The starting design was a nanobody directed at a GTP pyrophosphokinase from Acidobacteriota. All structures and binding effects described here were computed, not measured.

Target: MLAILRAATFAASAHVGQTRKGLPDPYINHPLRVAHLAAQAELGEDAVVAALLHDVVEDTTLTWDDLRLAGFTERAIALARLLTKWWESGDDDNERDKATYYARILADRDATLLKLLDRTDNLQDLVRIVAARRDFAEKYLKKTRREFAPLLERCDNTYVLQAFRERLTALESALDRRR

Starting nanobody: QVQLQESGGGLVQAGGSLRLSCAASGSNFIIAYMGWYRQAPGKEREFVAGIGRNEIGSYADSVKGRFTISRDNAKNTVYLQMNSLKPEDTAVYYCAVKARDRGFFSYFDRDYERYWGQGTQVTVSS

This is the structural model for those sequences.
């Protein structure tokens, strides 16, 4: 309980002033929802903390040492680090790095589940902007189907599988209705 | 905007070592990706090494095992340790970064702007 609330407070401070393009919501709502899904999926405390922190280093000026100095566990930091990309996304010349990234995630059960839940929340929010960003949403759906197939195959958590599939189906339906 | 200051180039004999550094400065930016490219005379600019905020390095096949990239996220500085240098490593080495505005955030696609340094000459004599 205390570690989760400390992580939520830390992440909220780190993401101050950040919003999603095209939406008025504070960015902190994304890691909060991922952490909520992780708790509902019965992941351990370190995984719930990692969900709260997973974009802090990627999307703010804070460093891995800042997380250590704040007193977060090495396991929670390691999970957040596994979820953080090190290459330029969206470019085919980075396919080796992308393959290594997913292989490292697949080797860790908690990281696999967290990556699925992170994408689950992103799919949910993408439904809200399909009308404004249809071409992006179509590309994101294709990328999701291709890149997440191995994660879905290895997932042993029924809650995570259902949550992911429900949001994927919702996005597919939204794209079909707006033709 | 983002400004880049490179240092560490020079002349070295084959088998020697050099360490390049590049400091990125600018307000209200997140420096997401930092790396090094090189361009030899008459050749196209090529990727050498890169490193994201998780501090895991990526390398071109030609430099794996000889070069090590690292970054200090607090200082927004990237380093390239070049060991076992060969004459074919002779080139102008360019620092490259990808950055985005800290105050404006794309939820689904992190829109980065690429910035280049002026380049530093590395010459490896036989």
């Amino acid at each position: 309980m205390l570690a989760i609330l400390r992580a939520a407070t830390f992440a909220a401070s780190a993401h101050v002033g950040q919003t999603r393009k095209g939406l008025p919501d504070p960015y902190i709502n994304h890691p909060l929802r991922v952490a909520h899904l992780a708790a509902q999926a019965e992941l351990g405390e370190d995984a719930v903390v990692a969900a709260l922190l997973h974009d802090v280093v990627e999307d703010t000026t804070l460093t891995w040492d800042d997380l250590r100095l704040a007193g977060f566990t090495e396991r929670a930091i390691a999970l957040a680090r596994l979820l953080t990309k090190w290459w330029e996304s969206g470019d085919d010349d980075n396919e080796r790095d992308k393959a290594t990234y997913y292989a490292r995630i697949l080797a860790d059960r908690d990281a696999t589940l967290l990556k699925l839940l992170d994408r689950t929340d992103n799919l949910q929010d993408l439904v809200r902007i399909v009308a404004a960003r249809r071409d992006f949403a179509e590309k994101y759906l294709k990328k999701t189907r291709r890149e997440f197939a191995p994660l879905l195959e290895r997932c042993d958590n029924t809650y995570v599988l259902q949550a992911f599939r429900e949001r994927l189906t919702a996005l597919e339906s939204a794209l079909d209705r707006r033709r | 905007q983002v400004q880049l200051q490179e240092s560490g180039g020079g002349l070295v004999q084959a088998g020697g070592s050099l360490r390049l550094s590049c400091a990125a400065s600018g307000s209200n930016f997140i420096i997401a990706y930092m790396g090094w490219y090189r361009q030899a005379p008459g050749k196209e600019r090529e990727f050498v090494a890169g490193i994201g905020r998780n501090e895991i390095g990526s390398y071109a096949d030609s430099v794996k095992g000889r070069f090590t990239i690292s970054r200090d996220n607090a200082k927004n500085t990237v380093y390239l340790q070049m060991n076992s240098l060969k004459p074919e490593d002779t080139a102008v080495y360019y620092c490259a970064v990808k950055a985005r505005d800290r105050g404006f955030f794309s939820y689904f696609d992190r829109d980065y702007e690429r910035y280049w340094g002026q380049g530093t000459q590395v010459t490896v004599s036989s």

Numbering is sequential along each chain. The binder's CDR2 lay against target Trp86, with binder Gly52 and Arg53 hydrogen-bonding to the target backbone. In CDR1, Tyr33 rested on target Trp86, Trp87 and Glu88. CDR3 formed salt bridges with target Asp55, Asp59 and Glu88, and placed its Phe108 against helices bearing target Asn122, Phe136 and Tyr140. This design was the first template, the running best on which mutations were made.

## Positions 30, 54 and 103

For the Ile30Thr+Asn54Trp+Gly103Thr variant, predicted affinity declined sharply. Binder Ile30 had contacted target Asp59 through Thr61, binder Asn54 had fitted against target Thr84 and Trp86, and binder Gly103 had grazed target Gly17. No reliable pose emerged. Tryptophan may have crowded the CDR2 site, but its effect was not isolated.

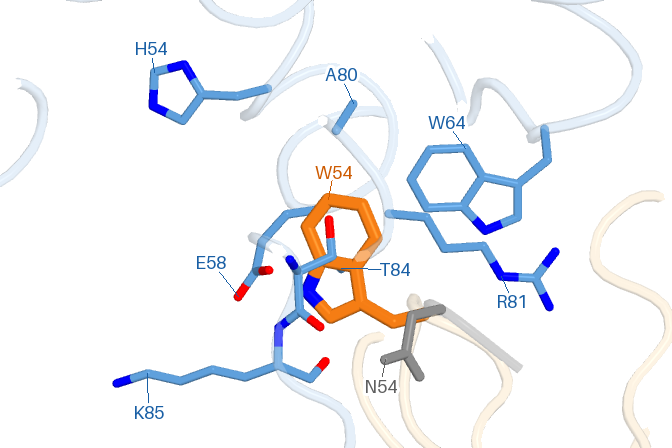
Asn54Trp overlaid on the template's pose, with the old side chain gray, the new one orange, and target residues including Trp64, Arg81 and Thr84 blue. Dashes in these pictures mark polar contacts in a single prediction; the description keeps to bonds found in a majority of the models.

## Positions 54, 58 and 112

Asn54Phe+Ser58Arg+Tyr112Thr greatly weakened computed binding relative to the template. It again added bulk at position 54, and removed the serine that hydrogen-bonded to target Trp86 and Asp97. Binder Tyr112 had only brushed target Glu58. The variant could not be placed confidently, plausibly because of either CDR2 mutation.

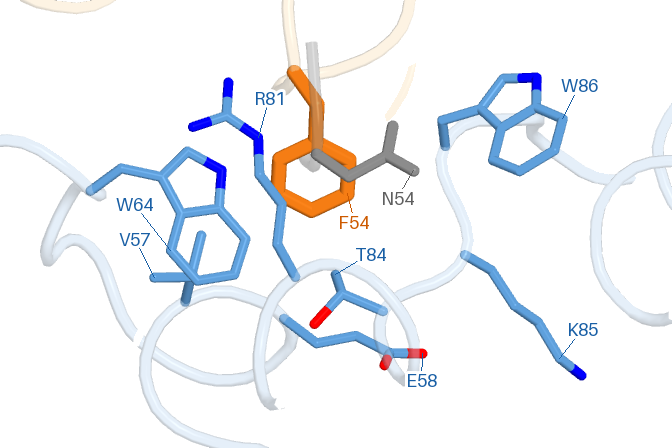
Asn54Phe near target Trp64, Arg81, Thr84 and Trp86.

## Lysine at position 100

Arg100Lys was predicted to be strongly destabilizing for binding. The arginine had made a salt bridge with target Asp59 and a hydrogen bond to the backbone of target Glu58. Lysine kept the charge but gave no dependable pose, suggesting that this template needed arginine's broader hydrogen-bonding group.

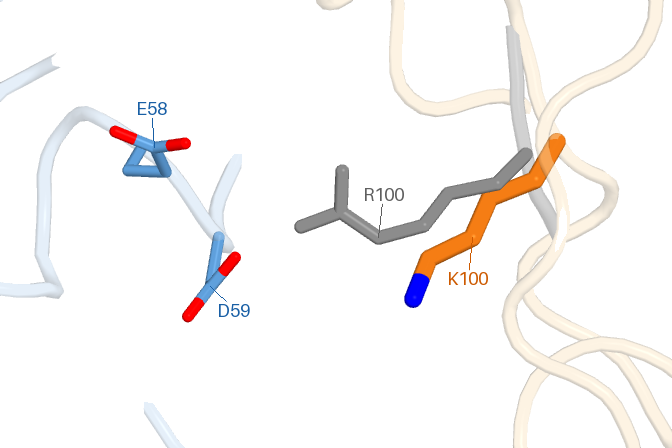
Arg100Lys overlaid on the template's pose, beside target Glu58 and Asp59.

## Proline at position 100

In silico, Arg100Pro lowered affinity steeply. No convincing complex formed. Proline could supply neither the salt bridge to target Asp59 nor the hydrogen bond to target Glu58, and may also have distorted CDR3.

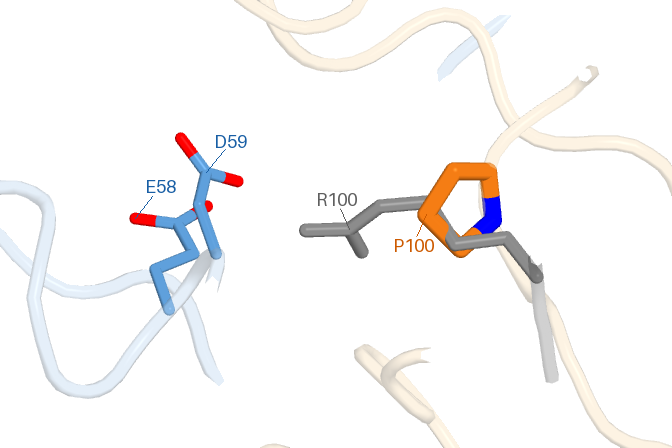
Arg100Pro beside target Glu58 and Asp59.

## Positions 58, 105 and 109

For Ser58Asp+Phe105Tyr+Asp109Gly, modelled affinity fell markedly. Binder Phe105 had leaned on target Tyr27 and Asp59, and binder Asp109 on target Phe136. Repulsion between the new Asp58 and target Asp97 was one possible cause, although the pose was too uncertain to show it.

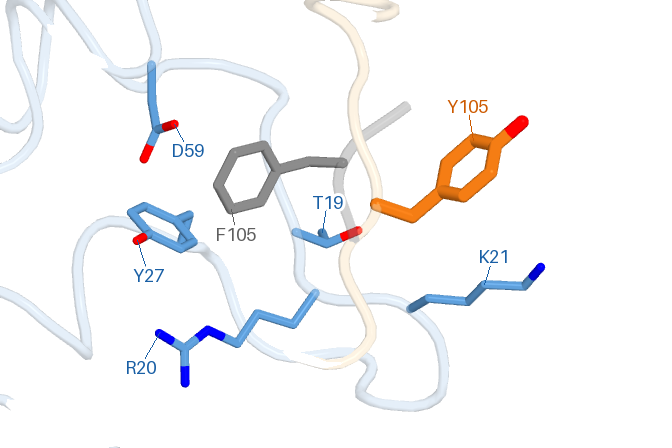
Phe105Tyr among target Lys21, Tyr27 and Asp59.

## Position 51

Ile51Pro left computed binding far weaker than the template's. The isoleucine had scarcely touched target Trp86, so direct contacts did not explain why no reliable pose remained. Proline may have deformed the strand that presented binder Gly52 to the target.

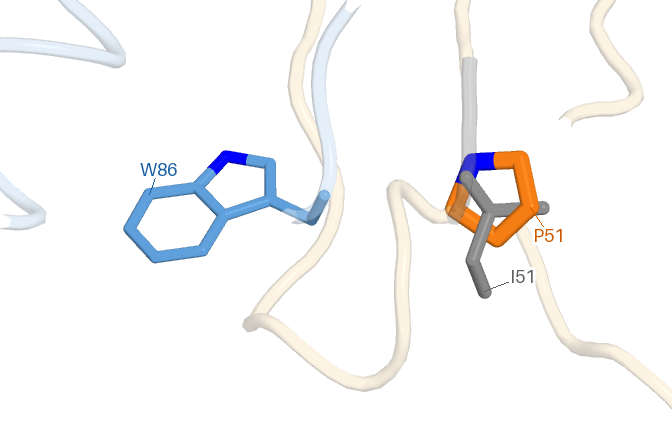
Ile51Pro overlaid on the template's pose, near target Trp86.

## Position 54

Asn54Ala was predicted to stabilize binding. Alanine kept the backbone hydrogen bond to target Arg81 and the packing against target Thr84 and Trp86. The hydrogen bond to the Thr84 backbone disappeared, as did binder Glu55's salt bridge with target Arg81. These losses did not explain the gain, though a methyl group may be easier to bury than a polar amide. This variant became the template.

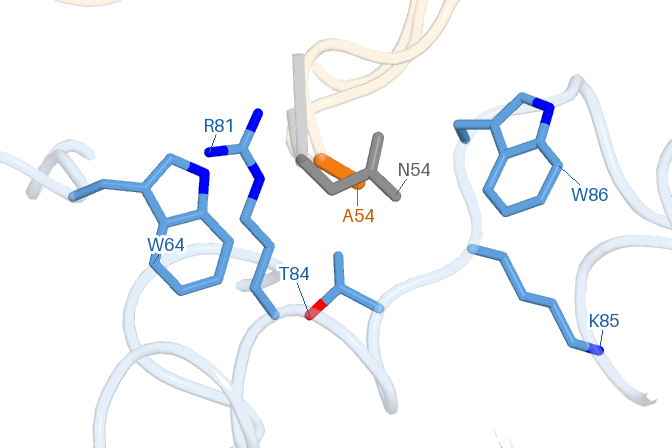
Asn54Ala beside target Arg81, Thr84 and Trp86.

## Position 58

In silico, Ser58Asp reduced affinity greatly. A hydrogen bond to target Asp97 gave way to adjacent negative charges. The new aspartate paired with target Arg96, but binder Asp61 lost its own salt bridge there, probably leaving little to offset the repulsion.

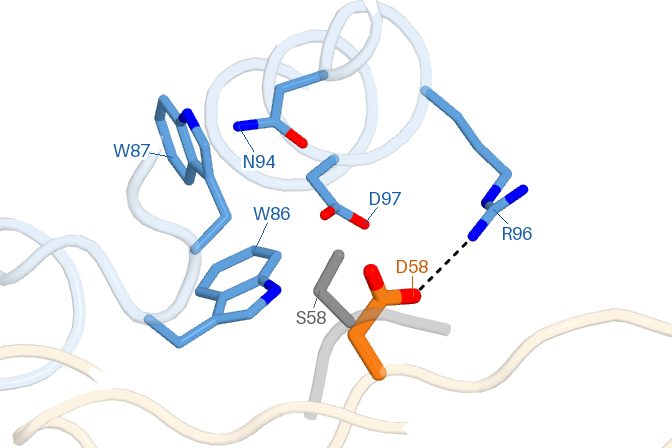
Ser58Asp near target Trp86, Arg96 and Asp97.

## Positions 103, 104 and 108

For the Gly103Asp+Phe104Tyr+Phe108Leu variant, predicted affinity improved. Binder Leu108 retained target Asn122, Leu126, Phe136 and Tyr140 while releasing Asp125 and Ile129. Binder Asp103 stayed peripheral, position 104 lost contact with target Lys21, and binder Arg102 gained packing against target Gln18. The contacts offered no clear cause, and all three mutations were carried forward.

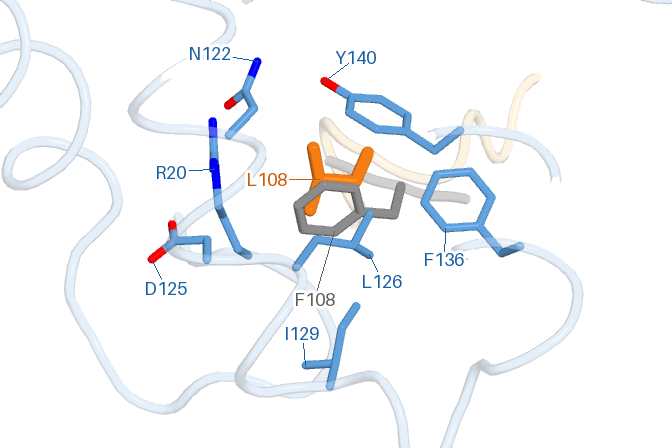
Phe108Leu among target Asn122, Leu126, Phe136 and Tyr140.

## Lysine at position 100, revisited

On the new template, Arg100Lys left computed binding essentially unchanged. Lysine kept the salt bridge to target Asp59 but lost the hydrogen bond to target Glu58, while binder Phe105 gained a backbone bond with target Thr19. The intervening mutations had apparently made arginine less critical. Lysine was not adopted.

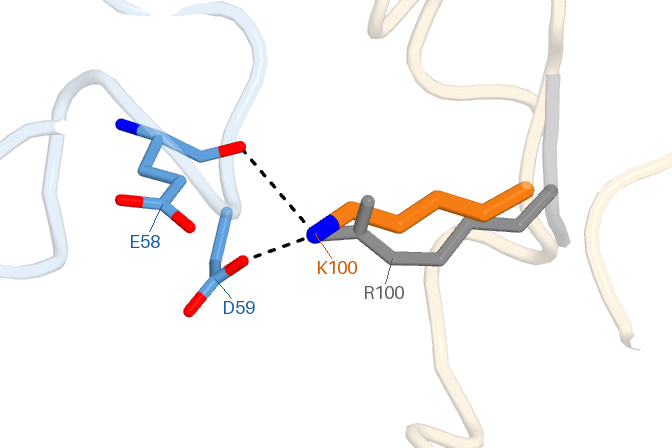
Arg100Lys with target Glu58 and Asp59.

## Positions 33, 98 and 103

The prediction for Tyr33His+Lys98Glu+Asp103Leu was more stable binding. Binder His33 kept target Trp87 and Glu88 but released Trp86. Binder Glu98 preserved a hydrogen bond to the backbone of target Ser89 and added one to its side chain. Binder Leu103 settled against target Gly17 and bonded backbone to backbone with target Thr19. These gains may have outweighed repulsion between binder Glu98 and target Glu88, and the loss of several contacts at binder Arg102. All three mutations entered the template.

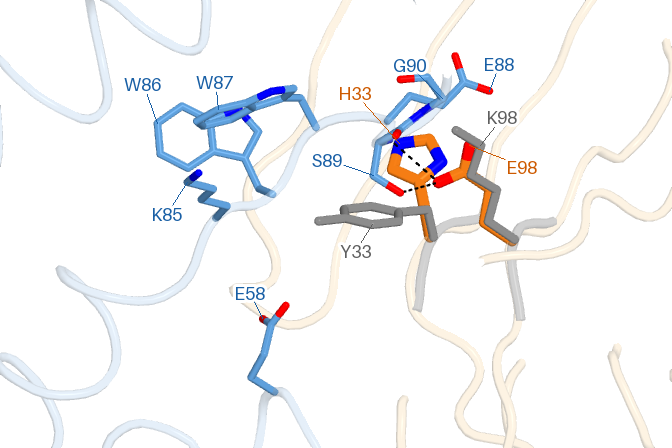
Tyr33His+Lys98Glu beside target Trp86, Trp87, Glu88 and Ser89.

## Positions 30, 55 and 58

In silico, Ile30Lys+Glu55Trp+Ser58His lowered affinity severely. Binder Ile30 had rested on target Asp59 and Thr60, binder Glu55 had contacted target Trp64 and Arg81, and binder Ser58 had bonded to target Asp97. The larger replacements may not have fitted, but no trustworthy pose was available to check.

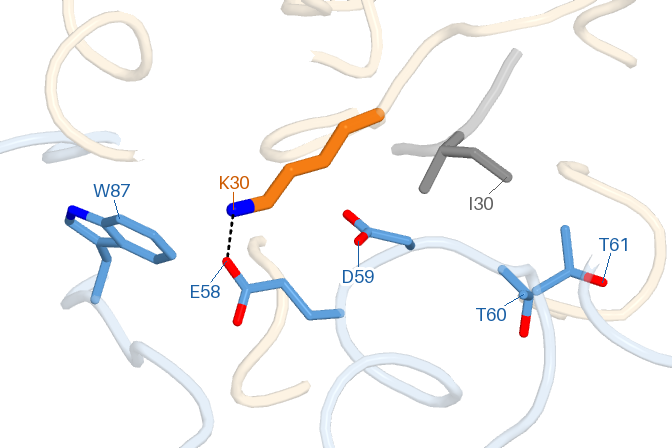
Ile30Lys near target Asp59, Thr60 and Thr61.

## Positions 33, 54 and 98

For His33Tyr+Ala54Gly+Glu98Lys, modelled affinity dropped sharply. Tyrosine regained target Trp86 and lysine formed a salt bridge with target Glu88, but the hydrogen bonds to target Ser89 vanished. Glycine largely lost alanine's hold on target Arg81 and Thr84. Better charge pairing seemingly could not compensate.

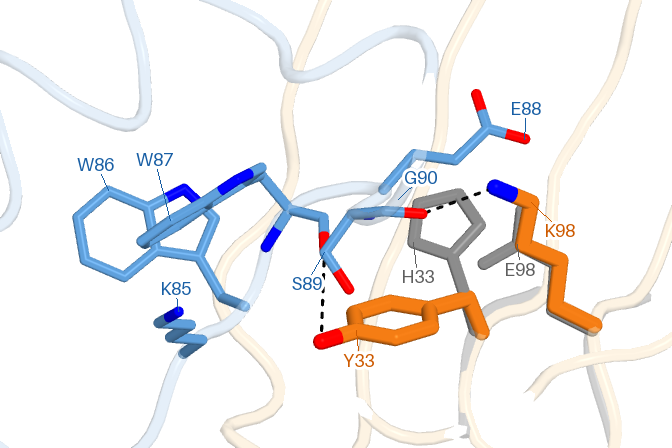
His33Tyr+Glu98Lys beside target Trp86, Trp87, Glu88 and Ser89.

## Position 107

With Tyr107Arg, computed binding roughly matched the template's. The side chain traded packing against target Arg20 and Asp125 for contact with target Tyr27 and salt bridges to target Asp55 and Asp59. The exchange appeared even, and tyrosine was retained.

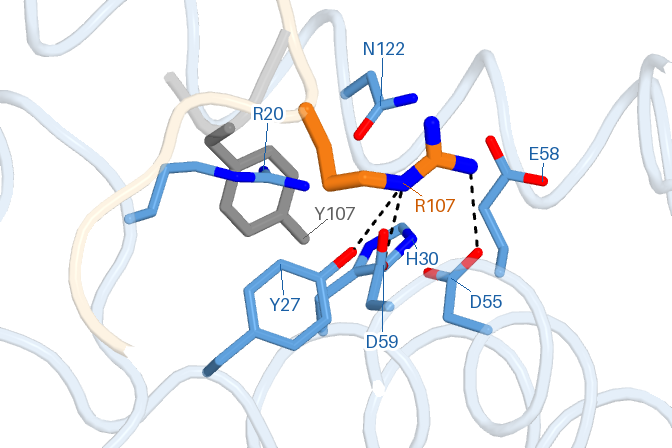
Tyr107Arg among target Arg20, Tyr27, Asp55 and Asp59.

## Positions 59, 105 and 112

Tyr59Asp+Phe105Leu+Tyr112Lys was predicted to be about neutral for binding. Leucine preserved phenylalanine's packing against target Gln18, Tyr27 and Asp59 and added a backbone bond with target Thr19, suggesting that the ring was dispensable. Binder position 59 remained marginal, and binder Lys112 only skimmed target Ser89, where tyrosine had packed. The template was kept.

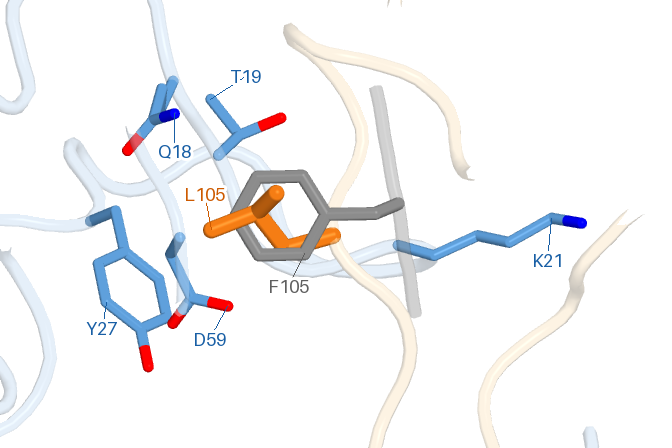
Phe105Leu near target Gln18, Thr19, Tyr27 and Asp59.

## Positions 52, 106 and 109

In silico, Gly52Leu+Ser106Asp+Asp109Tyr cut affinity heavily. Binder Gly52 had paired with the backbone of target Trp86, an approach that a leucine side chain might obstruct. Binder Ser106 had grazed target Lys21, and binder Asp109 had contacted target Phe136. No reliable pose emerged, and the cause remained unresolved.

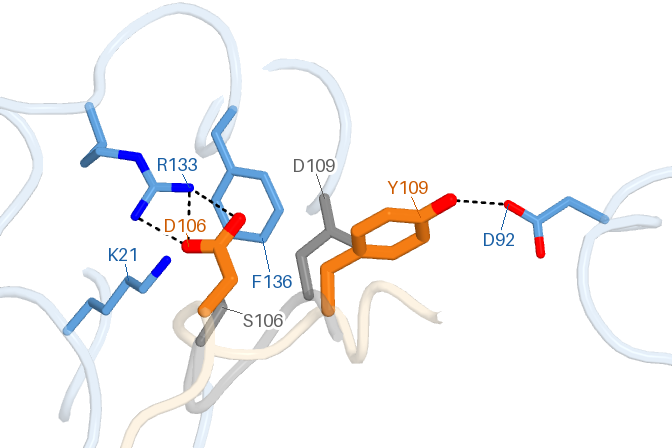
Ser106Asp+Asp109Tyr near target Lys21, Arg133 and Phe136.

## Positions 29, 33 and 55

For Phe29Tyr+His33Tyr+Glu55Gly, predicted affinity declined steeply. Binder position 29 made no lasting contact either way, and Tyr33 kept histidine's partners. Glycine gave up packing against target Trp64 and a backbone hydrogen bond to target Arg81, while binder Tyr37 lost packing against target Glu88. A loosened CDR2 was a plausible but unproven cause.

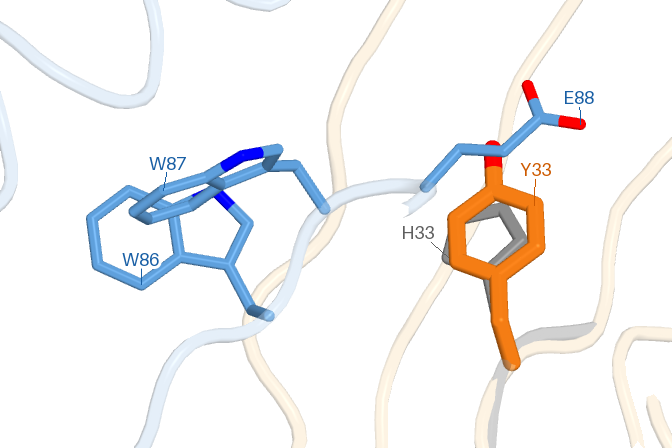
His33Tyr beside target Trp86, Trp87 and Glu88.

## The final design and the target's preferences

The best design carried Tyr33His+Asn54Ala+Lys98Glu+Gly103Leu+Phe104Tyr+Phe108Leu. Its predicted binding was far better than the starting design's, and its interface was modelled with confidence.

Final nanobody: QVQLQESGGGLVQAGGSLRLSCAASGSNFIIAHMGWYRQAPGKEREFVAGIGRAEIGSYADSVKGRFTISRDNAKNTVYLQMNSLKPEDTAVYYCAVEARDRLYFSYLDRDYERYWGQGTQVTVSS

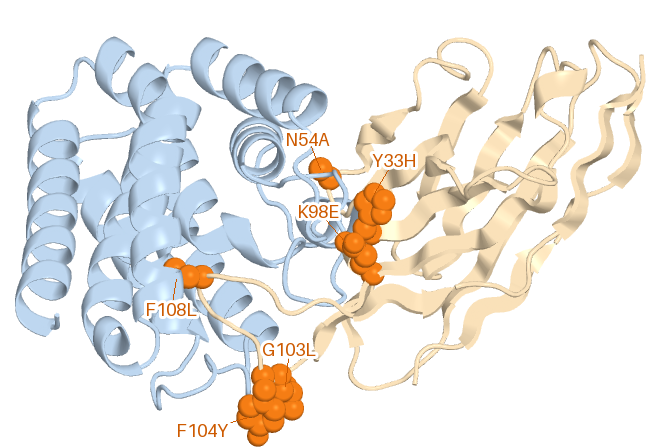
The final complex, with the target pale blue, the binder pale orange and the mutated side chains as orange spheres.

The predictions favored a close-fitting CDR2: Gly52 against target Trp86, Arg53 bonding to the target backbone, a small alanine at 54, Glu55 against target Trp64, and a neutral serine at 58 facing target Asp97. Only alanine's benefit was shown in isolation.

Elsewhere, they favored binder His33 and Glu98 along the target's Trp87 to Ser89 loop, and a positive charge at 100 for target Asp59, most safely arginine. Hydrophobic residues suited binder positions 103 and 105, whose backbones paired with target Thr19 and Lys21, and position 108, against target Phe136 and Tyr140.

The predictions disfavored proline at binder positions 51 and 100 and aspartate at 58. Combined mutations also cautioned against bulk at 52, 54, 55 or 58 and glycine at 54 or 55. Added salt bridges did not reliably improve predicted binding.